The target is a SelT/SelW/SelH family protein from an unclassified Psychrilyobacter, possibly a single domain of it: MKPVLSIEFCISCGYEKRALTLMETFVRLYKNDVSSFNLIPSSGGAFEIKFEDLLIFSKRSEDRFPITEELLRTLDEKIRDKK

The starting antibody Fv, numbered sequentially along each chain, is: VH: EVQLVQSGPELKKPGASVKVSCKASGYNFTSSGMNWVRQAPGQGLEWMGWISADTGRPTYADDFKGRFVFSLDTSVSTAYLQISSLKAEDTAVYYCERLRGGDNWGQGTLVTVSS VL: DIQVTQSPSSLSASVGDRVTITCITSTDILNLVNWYQQKPGKVPKLLISGLFWQMPGVPSRFSGSGSGTDFTLTISSLQPEDVATYYCLQVRRFPSTFGQGTKVEIK

Here is the predicted structure of the unmutated complex.
């Protein structure tokens, strides 16, 4: 079964543009590798990225937004390892 | 408080080998990959490749396949770049850069290859 | 490999000027471009990740824009401390590719 890729983001913080832009990249790159792409409204400054049950980036933990290259290399590895 | 501390400058003759170290501290070493970047004197930045800290799998740009070897020692949180059969054109500053975090560059290691 | 052509190779501008630096890629990179600053004698520093994601501590005068194969770093009001060489990096495909660099100086 193909995995799920999600972005949980703080709606009240105004992170929706960041979340939508990142999700566009995920869809364009991984549309054949992922069963669904979830945008999850949240709070508390969240910007949390999960691949299935695995948290691959946490703004809560890192106190920063993700580096796009870092995410893509991590996702490429996780997707390859699933196959 | 993330730090990447590289080994000191090296002066080598053509045909020799060198091993540059990049010791990481302030984060979980296996949670992030390591980029290697070269800068020849007076020249621009050149992406050499990266190594996955999770799997130890390296990826090299075409110009760096062969004589350049990335490796890790997770017990001491250190990444390595080994260059064999050194040539004069290998003279450069070599940087390690933490993939995750963006502002974490080593201070650079000057390798000088001179007959 | 994806070719990245950066222009201009150098420029000289006055304090307060708007400065633009352009990267053109040989193929669509899905906005996967990073911008780096290297001040003289210093290590490089990531300014902008993934087109327009400004790194913490980077002044608001730095912004990234573009789409497809054309990407621009803009400094809205050049300051003396912005004297540096600027590089773009495509991160769509391995091998990642730096532009040749743009040296920015004050007149």
């Amino acid at each position: 079964m193909k995995p799920v890729l999600s972005i949980e983001f703080c709606i009240s913080c105004g992170y929706e543009k960041r979340a939508l832009t990142l999700m566009e990249t995920f869809v364009r790159l991984y549309k054949n590798d992922v069963s669904s792409f979830n945008l999850i409204p949240s709070s508390g400054g969240a910007f949390e990225i999960k691949f299935e049950d695995l948290l691959i980036f946490s703004k809560r933990s890192e106190d920063r937004f993700p580096i796009t290259e870092e995410l893509l290399r991590t996702l490429d590895e996780k997707i390859r390892d699933k196959k | 408080e993330v730090q990447l501390v590289q080994s000191g400058p090296e002066l080598k003759k053509p045909g020799a080998s060198v091993k540059v170290s990049c010791k990481a501290s302030g984060y979980n070493f296996t949670s992030s990959g390591m980029n290697w970047v070269r800068q020849a004197p007076g020249q621009g930045l050149e992406w050499m490749g990266w190594i996955s800290a999770d799997t130890g799998r390296p990826t090299y740009a075409d110009d760096f396949k062969g004589r350049f070897v990335f490796s890790l020692d997770t017990s001491v949180s250190t990444a390595y770049l080994q260059i064999s059969s050194l040539k004069a054109e290998d003279t450069a500053v070599y940087y390690c850069e933490r993939l995750r975090g963006g502002d974490n560059w080593g201070q650079g290691t000057l390798v000088t290859v001179s007959s | 490999d994806i070719q990245v052509t950066q222009s201009p190779s150098s420029l000289s501008a006055s304090v307060g000027d708007r400065v633009t630096i352009t990267c053109i890629t040989s193929t669509d990179i899905l906005n996967l471009v990073n911008w780096y600053q290297q001040k003289p004698g210093k290590v490089p520093k990531l300014l902008i990740s993934g087109l327009f994601w400004q790194m913490p501590g980077v002044p608001s005068r730095f912004s990234g824009s573009g789409s497809g194969t054309d990407f621009t770093l803009t400094i809205s009001s050049l300051q003396p401390e912005d004297v540096a060489t600027y590089y773009c990096l495509q991160v769509r495909r391995f091998p990642s590719t730096f532009g040749q660099g743009t040296k920015v100086e004050i007149k």

All structures and binding effects here are computed estimates that only experiments could confirm.

What happens when the first trial combines heavy Trp50Asp with light Phe94Gln? The variant is expected to be a weaker binder than the starting design, which remains the current lead. Both aromatic rings, in CDR-H2 and CDR-L3, lie against target Arg73. Aspartate could in principle pair with arginine, but the variant has no reliable modelled position, so its contacts are unknown.

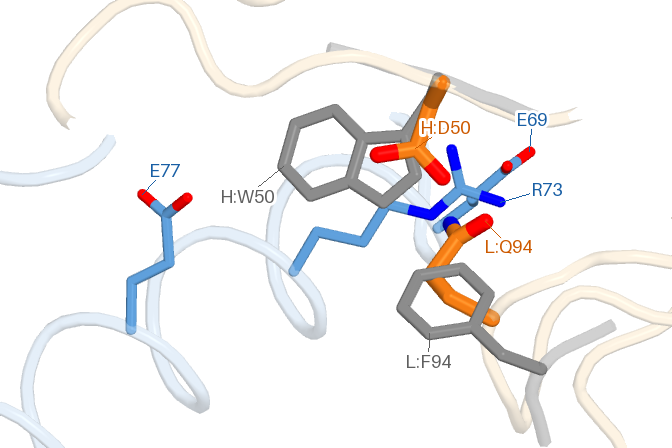
Heavy Trp50Asp and light Phe94Gln, laid onto the earlier pose near target Glu69, Arg73 and Glu77, with old side chains gray, new ones orange and target residues blue. Only one of the repeated predictions is pictured each time, with dashes for its possible hydrogen bonds; a bond that most other predictions lack is treated as absent in the text.

How do heavy Leu99Pro and light Phe94Asn fare? They come out behind in the prediction, with no dependable placement. Leu99 in CDR-H3 rests on target Glu69 and Arg73, so both replacements may strip nonpolar cover from that arginine.

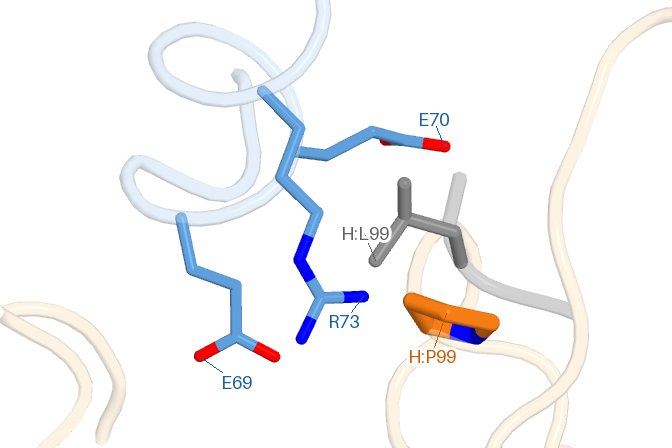
Heavy Leu99Pro near target Glu69, Glu70 and Arg73.

What about heavy Gly102Met with light Leu30Gln? This pair scores far below the current lead. Gly102 only grazes target Ile67, while Leu30 in CDR-L1 sits against target Arg28 and Leu29. Glutamine may suit that partly oily patch poorly, but the variant's geometry is too uncertain to tell.

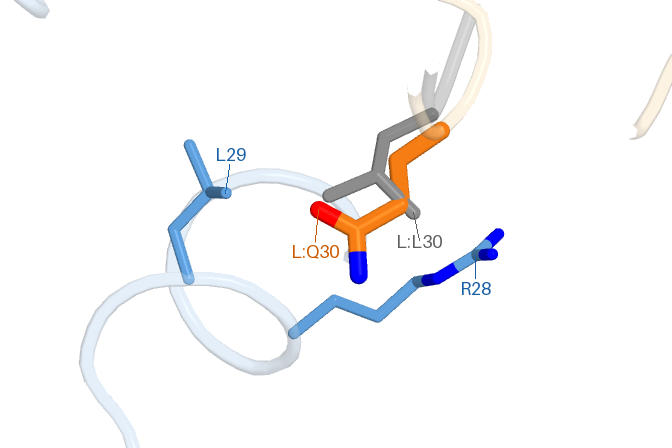
Light Leu30Gln near target Arg28 and Leu29.

Where does heavy Leu99Pro with light Leu32Glu land? Much weaker binding is predicted, and the model cannot settle on a pose. Leu32 nestles among target Thr25, Thr68 and Leu72, where a charge could be costly to bury. Proline may also distort CDR-H3.

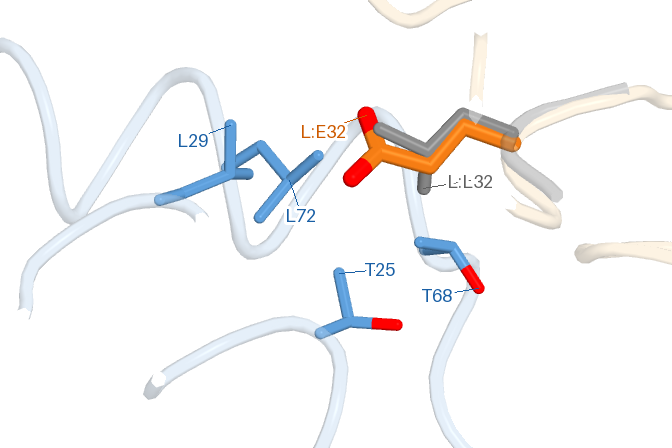
Light Leu32Glu, laid onto the earlier pose near target Thr25, Leu29, Thr68 and Leu72.

What follows from heavy Gly102Ala and light Gly50Leu? The design falls far behind in the prediction. The glycines brush target Ile67 and Thr68, respectively. Added side chains might crowd the interface or strain the loops, though no trustworthy pose shows either.

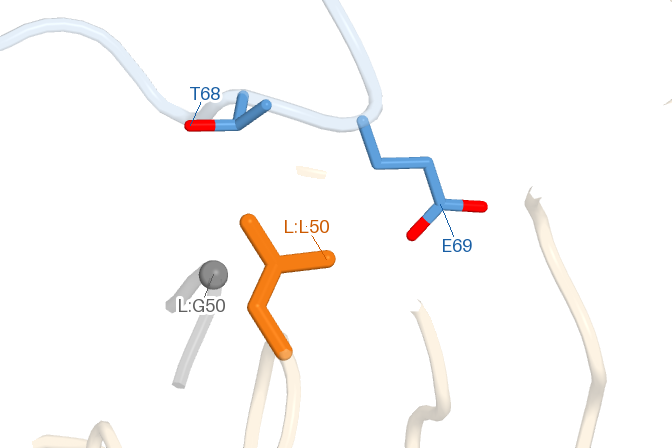
Light Gly50Leu near target Thr68 and Glu69.

How does a trial of heavy Trp50Glu and Arg100His turn out? It scores below the current lead. Arg100 forms a salt bridge with target Glu62 and leans on target Glu70, but also approaches the like-charged target Arg64. Trp50's ring is removed from target Arg73 too, and the uncertain pose leaves the two effects unresolved.

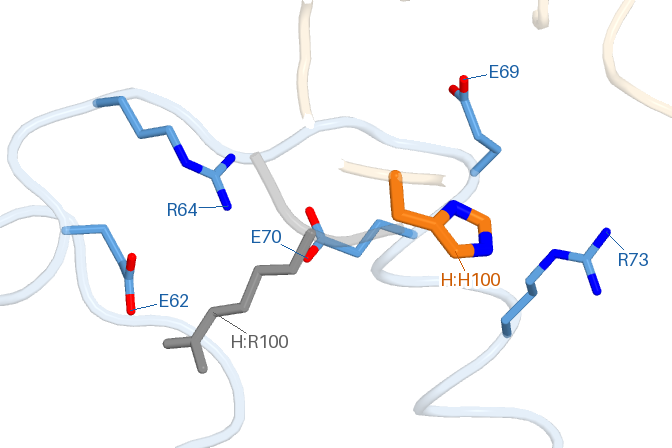
Heavy Arg100His near target Glu62, Arg64, Glu69, Glu70 and Arg73.

What do heavy Arg100Ala and light Phe94Leu do together? This design is predicted to bind much more tightly and becomes the current lead. Ala100 still touches target Glu70, giving up both the bridge to target Glu62 and the repulsion with target Arg64. Leu94 keeps nonpolar contact with target Arg73. Relief of crowding or repulsion may help, although heavy Arg98 now approaches target Arg64, and neither replacement is tested alone.

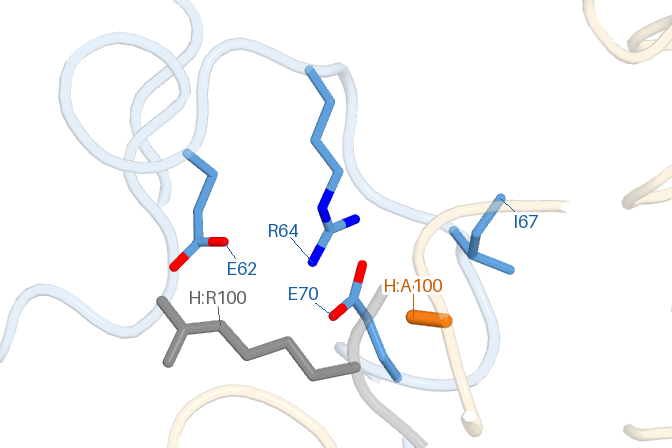
Heavy Arg100Ala near target Glu62, Arg64, Ile67 and Glu70.

What results from heavy Trp50Gln with Ala100Arg? A much weaker binder is expected. Gln50 hardly reaches target Arg73, and Arg100 meets target Glu70 without regaining its salt bridge. The pose shifts and heavy Leu99 also leaves target Arg73, suggesting that lost packing there matters.

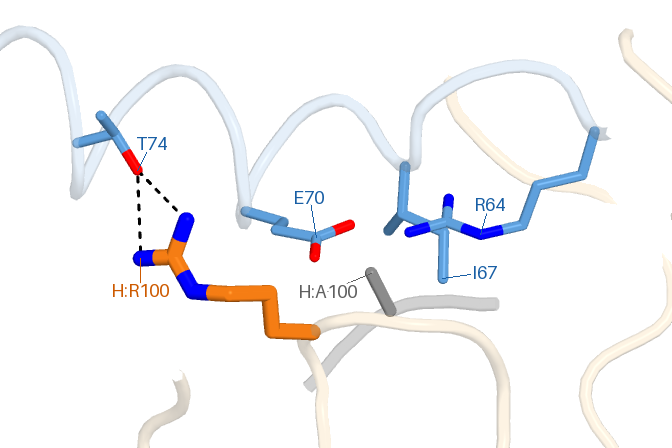
Heavy Ala100Arg near target Arg64, Ile67, Glu70 and Thr74.

How do heavy Trp50Asp and light Val91Lys compare with the current lead? They score far below it. Trp50 covers target Arg73, and Val91 in CDR-L3 rests on target Glu69. Both new charges look complementary on paper, yet no credible pose emerges, perhaps because these sites need close packing more than charge.

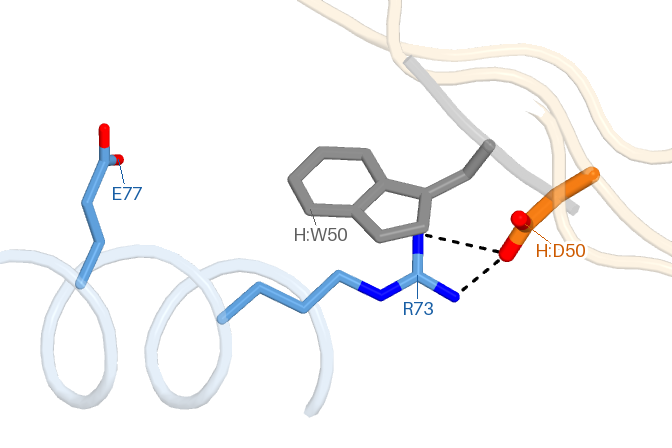
Heavy Trp50Asp near target Arg73 and Glu77.

What is the effect of heavy Leu99Ile and Gly102Asn? The pair comes out ahead in the prediction and becomes the current lead. Ile99 stays on target Glu69 and Glu70 but leaves target Arg73, while Asn102 reaches target Arg64. Heavy Asn35 and the heavy Gly101 backbone gain hydrogen bonds to target Glu69 and Glu70, respectively, and heavy Arg57 gains a salt bridge to target Asp81. The benefit may therefore lie in how the whole heavy chain settles.

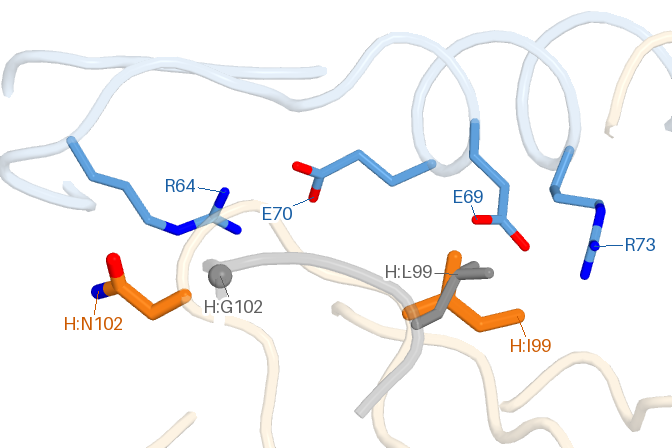
Heavy Leu99Ile and Gly102Asn near target Arg64, Glu69, Glu70 and Arg73.

What about light Ser49Asn with Trp53Val? These are predicted to bind more weakly. Framework Ser49 sits against target Ile67, which asparagine only skims. Trp53 in CDR-L2 spans target Lys17, Arg18 and Thr21, whereas valine, probably too short, holds no lasting contact. Heavy Asn35 and Ile99 also lose their hold on target Glu69.

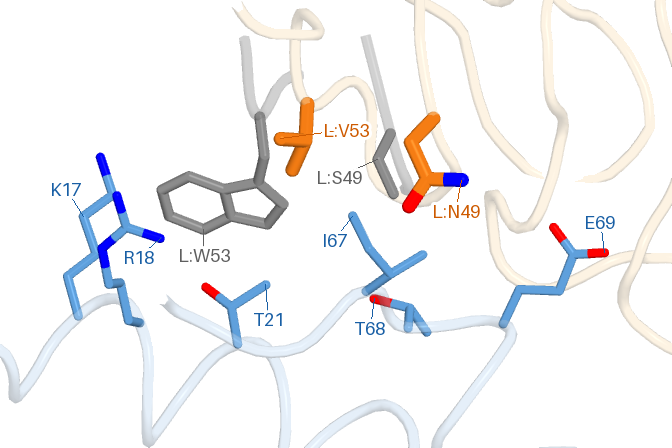
Light Ser49Asn and Trp53Val near target Lys17, Arg18, Thr21, Ile67, Thr68 and Glu69.

How does the trial of heavy Gly101Ala and light Phe52Gly go? The variant is expected to be a stronger binder and takes over as the current lead. Ala101 trades a backbone hydrogen bond to target Glu70 for contact with target Arg64. Gly52 gives up target Thr21, but light Leu51 moves onto it, and light Leu46 meets target Ile67. Removing the ring may let its neighbours fit better, though the alanine could equally be responsible.

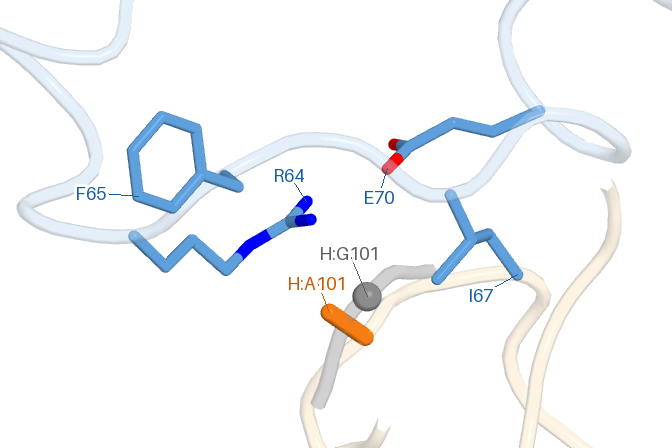
Heavy Gly101Ala near target Arg64, Phe65, Ile67 and Glu70.

What happens with heavy Trp50Glu and Ala100Phe? The prediction puts them far behind. Glu50 does form a salt bridge with target Arg73, but it also sits near the like-charged target Glu69. Phe100 presses on target Glu70, which alanine only brushes. Heavy Asn35, Ser52 and Asp54 lose polar links to target Glu69, Glu77 and Lys78, respectively, a loss the new bridge apparently cannot offset.

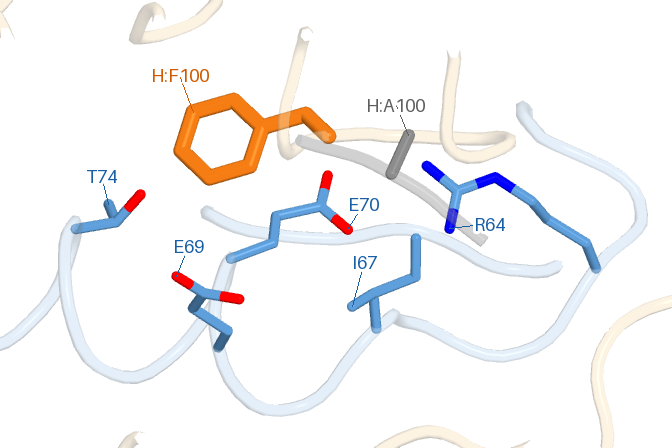
Heavy Ala100Phe near target Arg64, Ile67, Glu69, Glu70 and Thr74.

Where do heavy Ser52Tyr and light Leu30Pro leave the design? It scores about level, so the current lead stays. Tyr52 swaps serine's hydrogen bond to target Glu77 for packing there and a hydrogen bond to target Lys78. Pro30 keeps target Arg28 and Leu29 and adds target Thr25. Gains and losses seem to cancel, one loss being the salt bridge from light Asp28 to target Arg28.

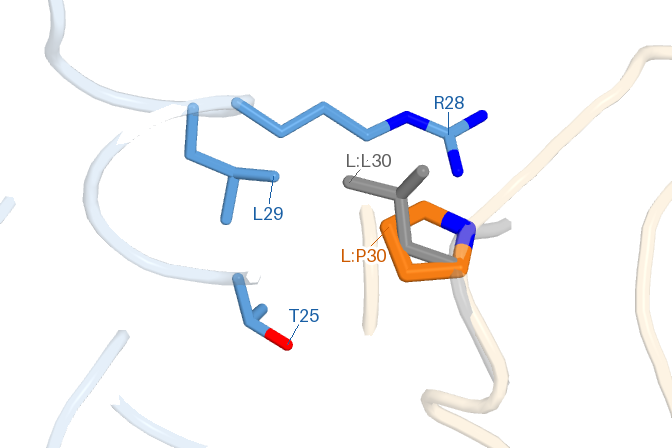
Light Leu30Pro near target Thr25, Arg28 and Leu29.

How do heavy Asn35Leu and Ile99Glu perform? Weaker binding is expected. Asn35 in CDR-H1 hydrogen-bonds to target Glu69 and Arg73, which a leucine side chain cannot do. Glu99 touches target Glu70 and Arg73 but loses isoleucine's contact with target Glu69, and its charge may be unwelcome beside those glutamates.

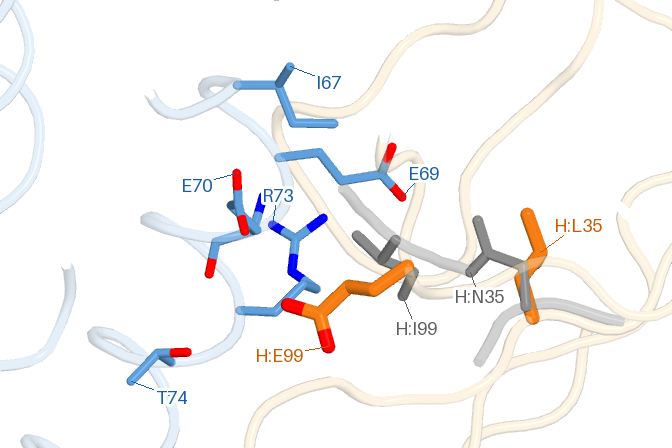
Heavy Ile99Glu and Asn35Leu near target Ile67, Glu69, Glu70, Arg73 and Thr74.

What comes of heavy Asp54Phe with Thr55Lys? This CDR-H2 pair scores below the current lead. Phe54 forfeits a salt bridge to target Lys78 and makes only glancing contacts. Lys55 bridges to target Asp81 but abandons threonine's hydrogen bond and packing with target Glu77. The original polar pairings seem to suit this charged helix better.

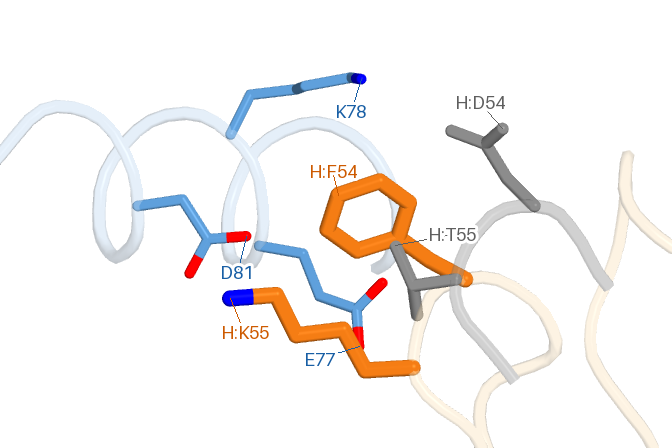
Heavy Thr55Lys and Asp54Phe near target Glu77, Lys78 and Asp81.

What does a trial of heavy Ala101Ser and light Leu51Tyr give? It comes out behind in the prediction. Ser101 turns packing on target Arg64 into hydrogen bonds with that residue and the backbone of target Phe65. Tyr51 keeps target Thr21 and hydrogen-bonds to target Thr25, but leaves target Leu22 and Thr68. Light Leu46 and Trp53 also lose target Ile67 and Pro66, respectively, so the new bonds may not repay the lost nonpolar contact.

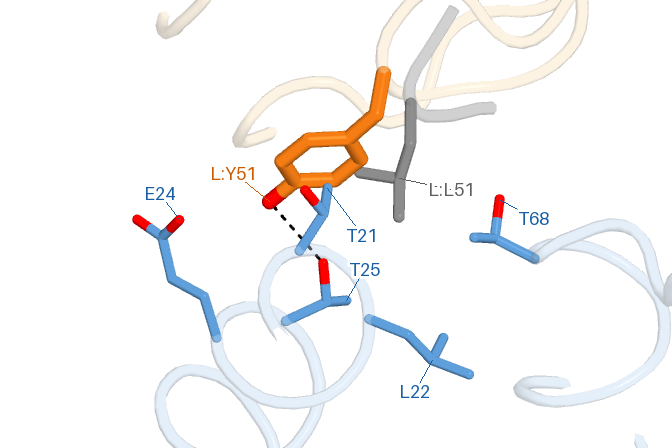
Light Leu51Tyr near target Thr21, Leu22, Glu24, Thr25 and Thr68.

How do light Leu51Asn and Trp53Tyr fare? They are predicted to bind much more weakly. Asn51 keeps none of leucine's contacts with target Thr21, Leu22 and Thr68. Tyr53 retains target Arg18 but loses target Leu22, Pro66 and Thr68. Smaller, more polar side chains probably leave this patch underfilled.

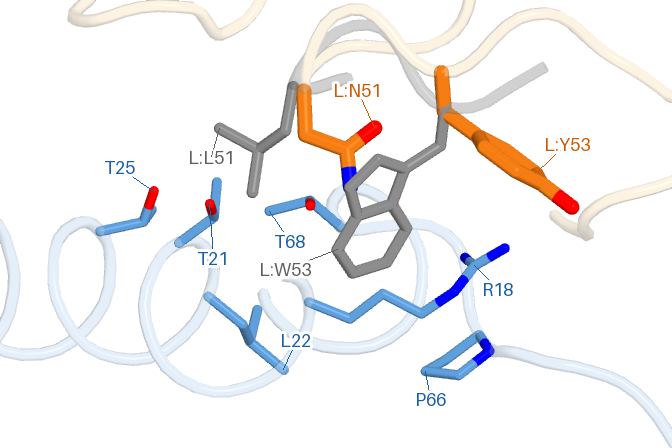
Light Trp53Tyr and Leu51Asn near target Arg18, Thr21, Leu22, Thr25, Pro66 and Thr68.

The best design overall carries heavy Leu99Ile, Arg100Ala, Gly101Ala and Gly102Asn with light Phe52Gly and Phe94Leu. It has a confidently modelled interface and is predicted to bind much more tightly than the starting design: VH: EVQLVQSGPELKKPGASVKVSCKASGYNFTSSGMNWVRQAPGQGLEWMGWISADTGRPTYADDFKGRFVFSLDTSVSTAYLQISSLKAEDTAVYYCERIAANDNWGQGTLVTVSS VL: DIQVTQSPSSLSASVGDRVTITCITSTDILNLVNWYQQKPGKVPKLLISGLGWQMPGVPSRFSGSGSGTDFTLTISSLQPEDVATYYCLQVRRLPSTFGQGTKVEIK

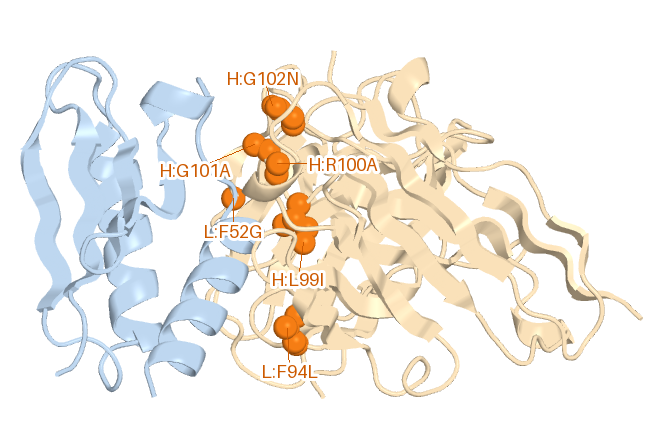
The final complex, with the target pale blue, the binder pale orange and side chains that differ from the start as orange spheres.

Because every trial pairs two replacements, preferences at single positions remain inferences. Around target Glu69, Glu70 and Arg73, the predictions favor nonpolar cover from heavy Trp50 and Ile99 and light Val91 and Leu94, with hydrogen bonds from heavy Asn35. Near target Arg64, they favor small alanines at heavy 100 and 101 and accept asparagine at heavy 102.

Across the target surface formed by Thr21, Leu22, Thr25, Pro66, Thr68 and Leu72, they favor hydrophobic light Leu32, Leu51 and Trp53, with no ring needed at light 52. Along target Glu77, Lys78 and Asp81, they favor polar and charged partners such as heavy Asp54, Thr55 and Arg57.

The predictions argue against shrinking either tryptophan, putting charges at the packing positions, placing proline at heavy 99, or giving up close nonpolar contact for an extra salt bridge or hydrogen bond.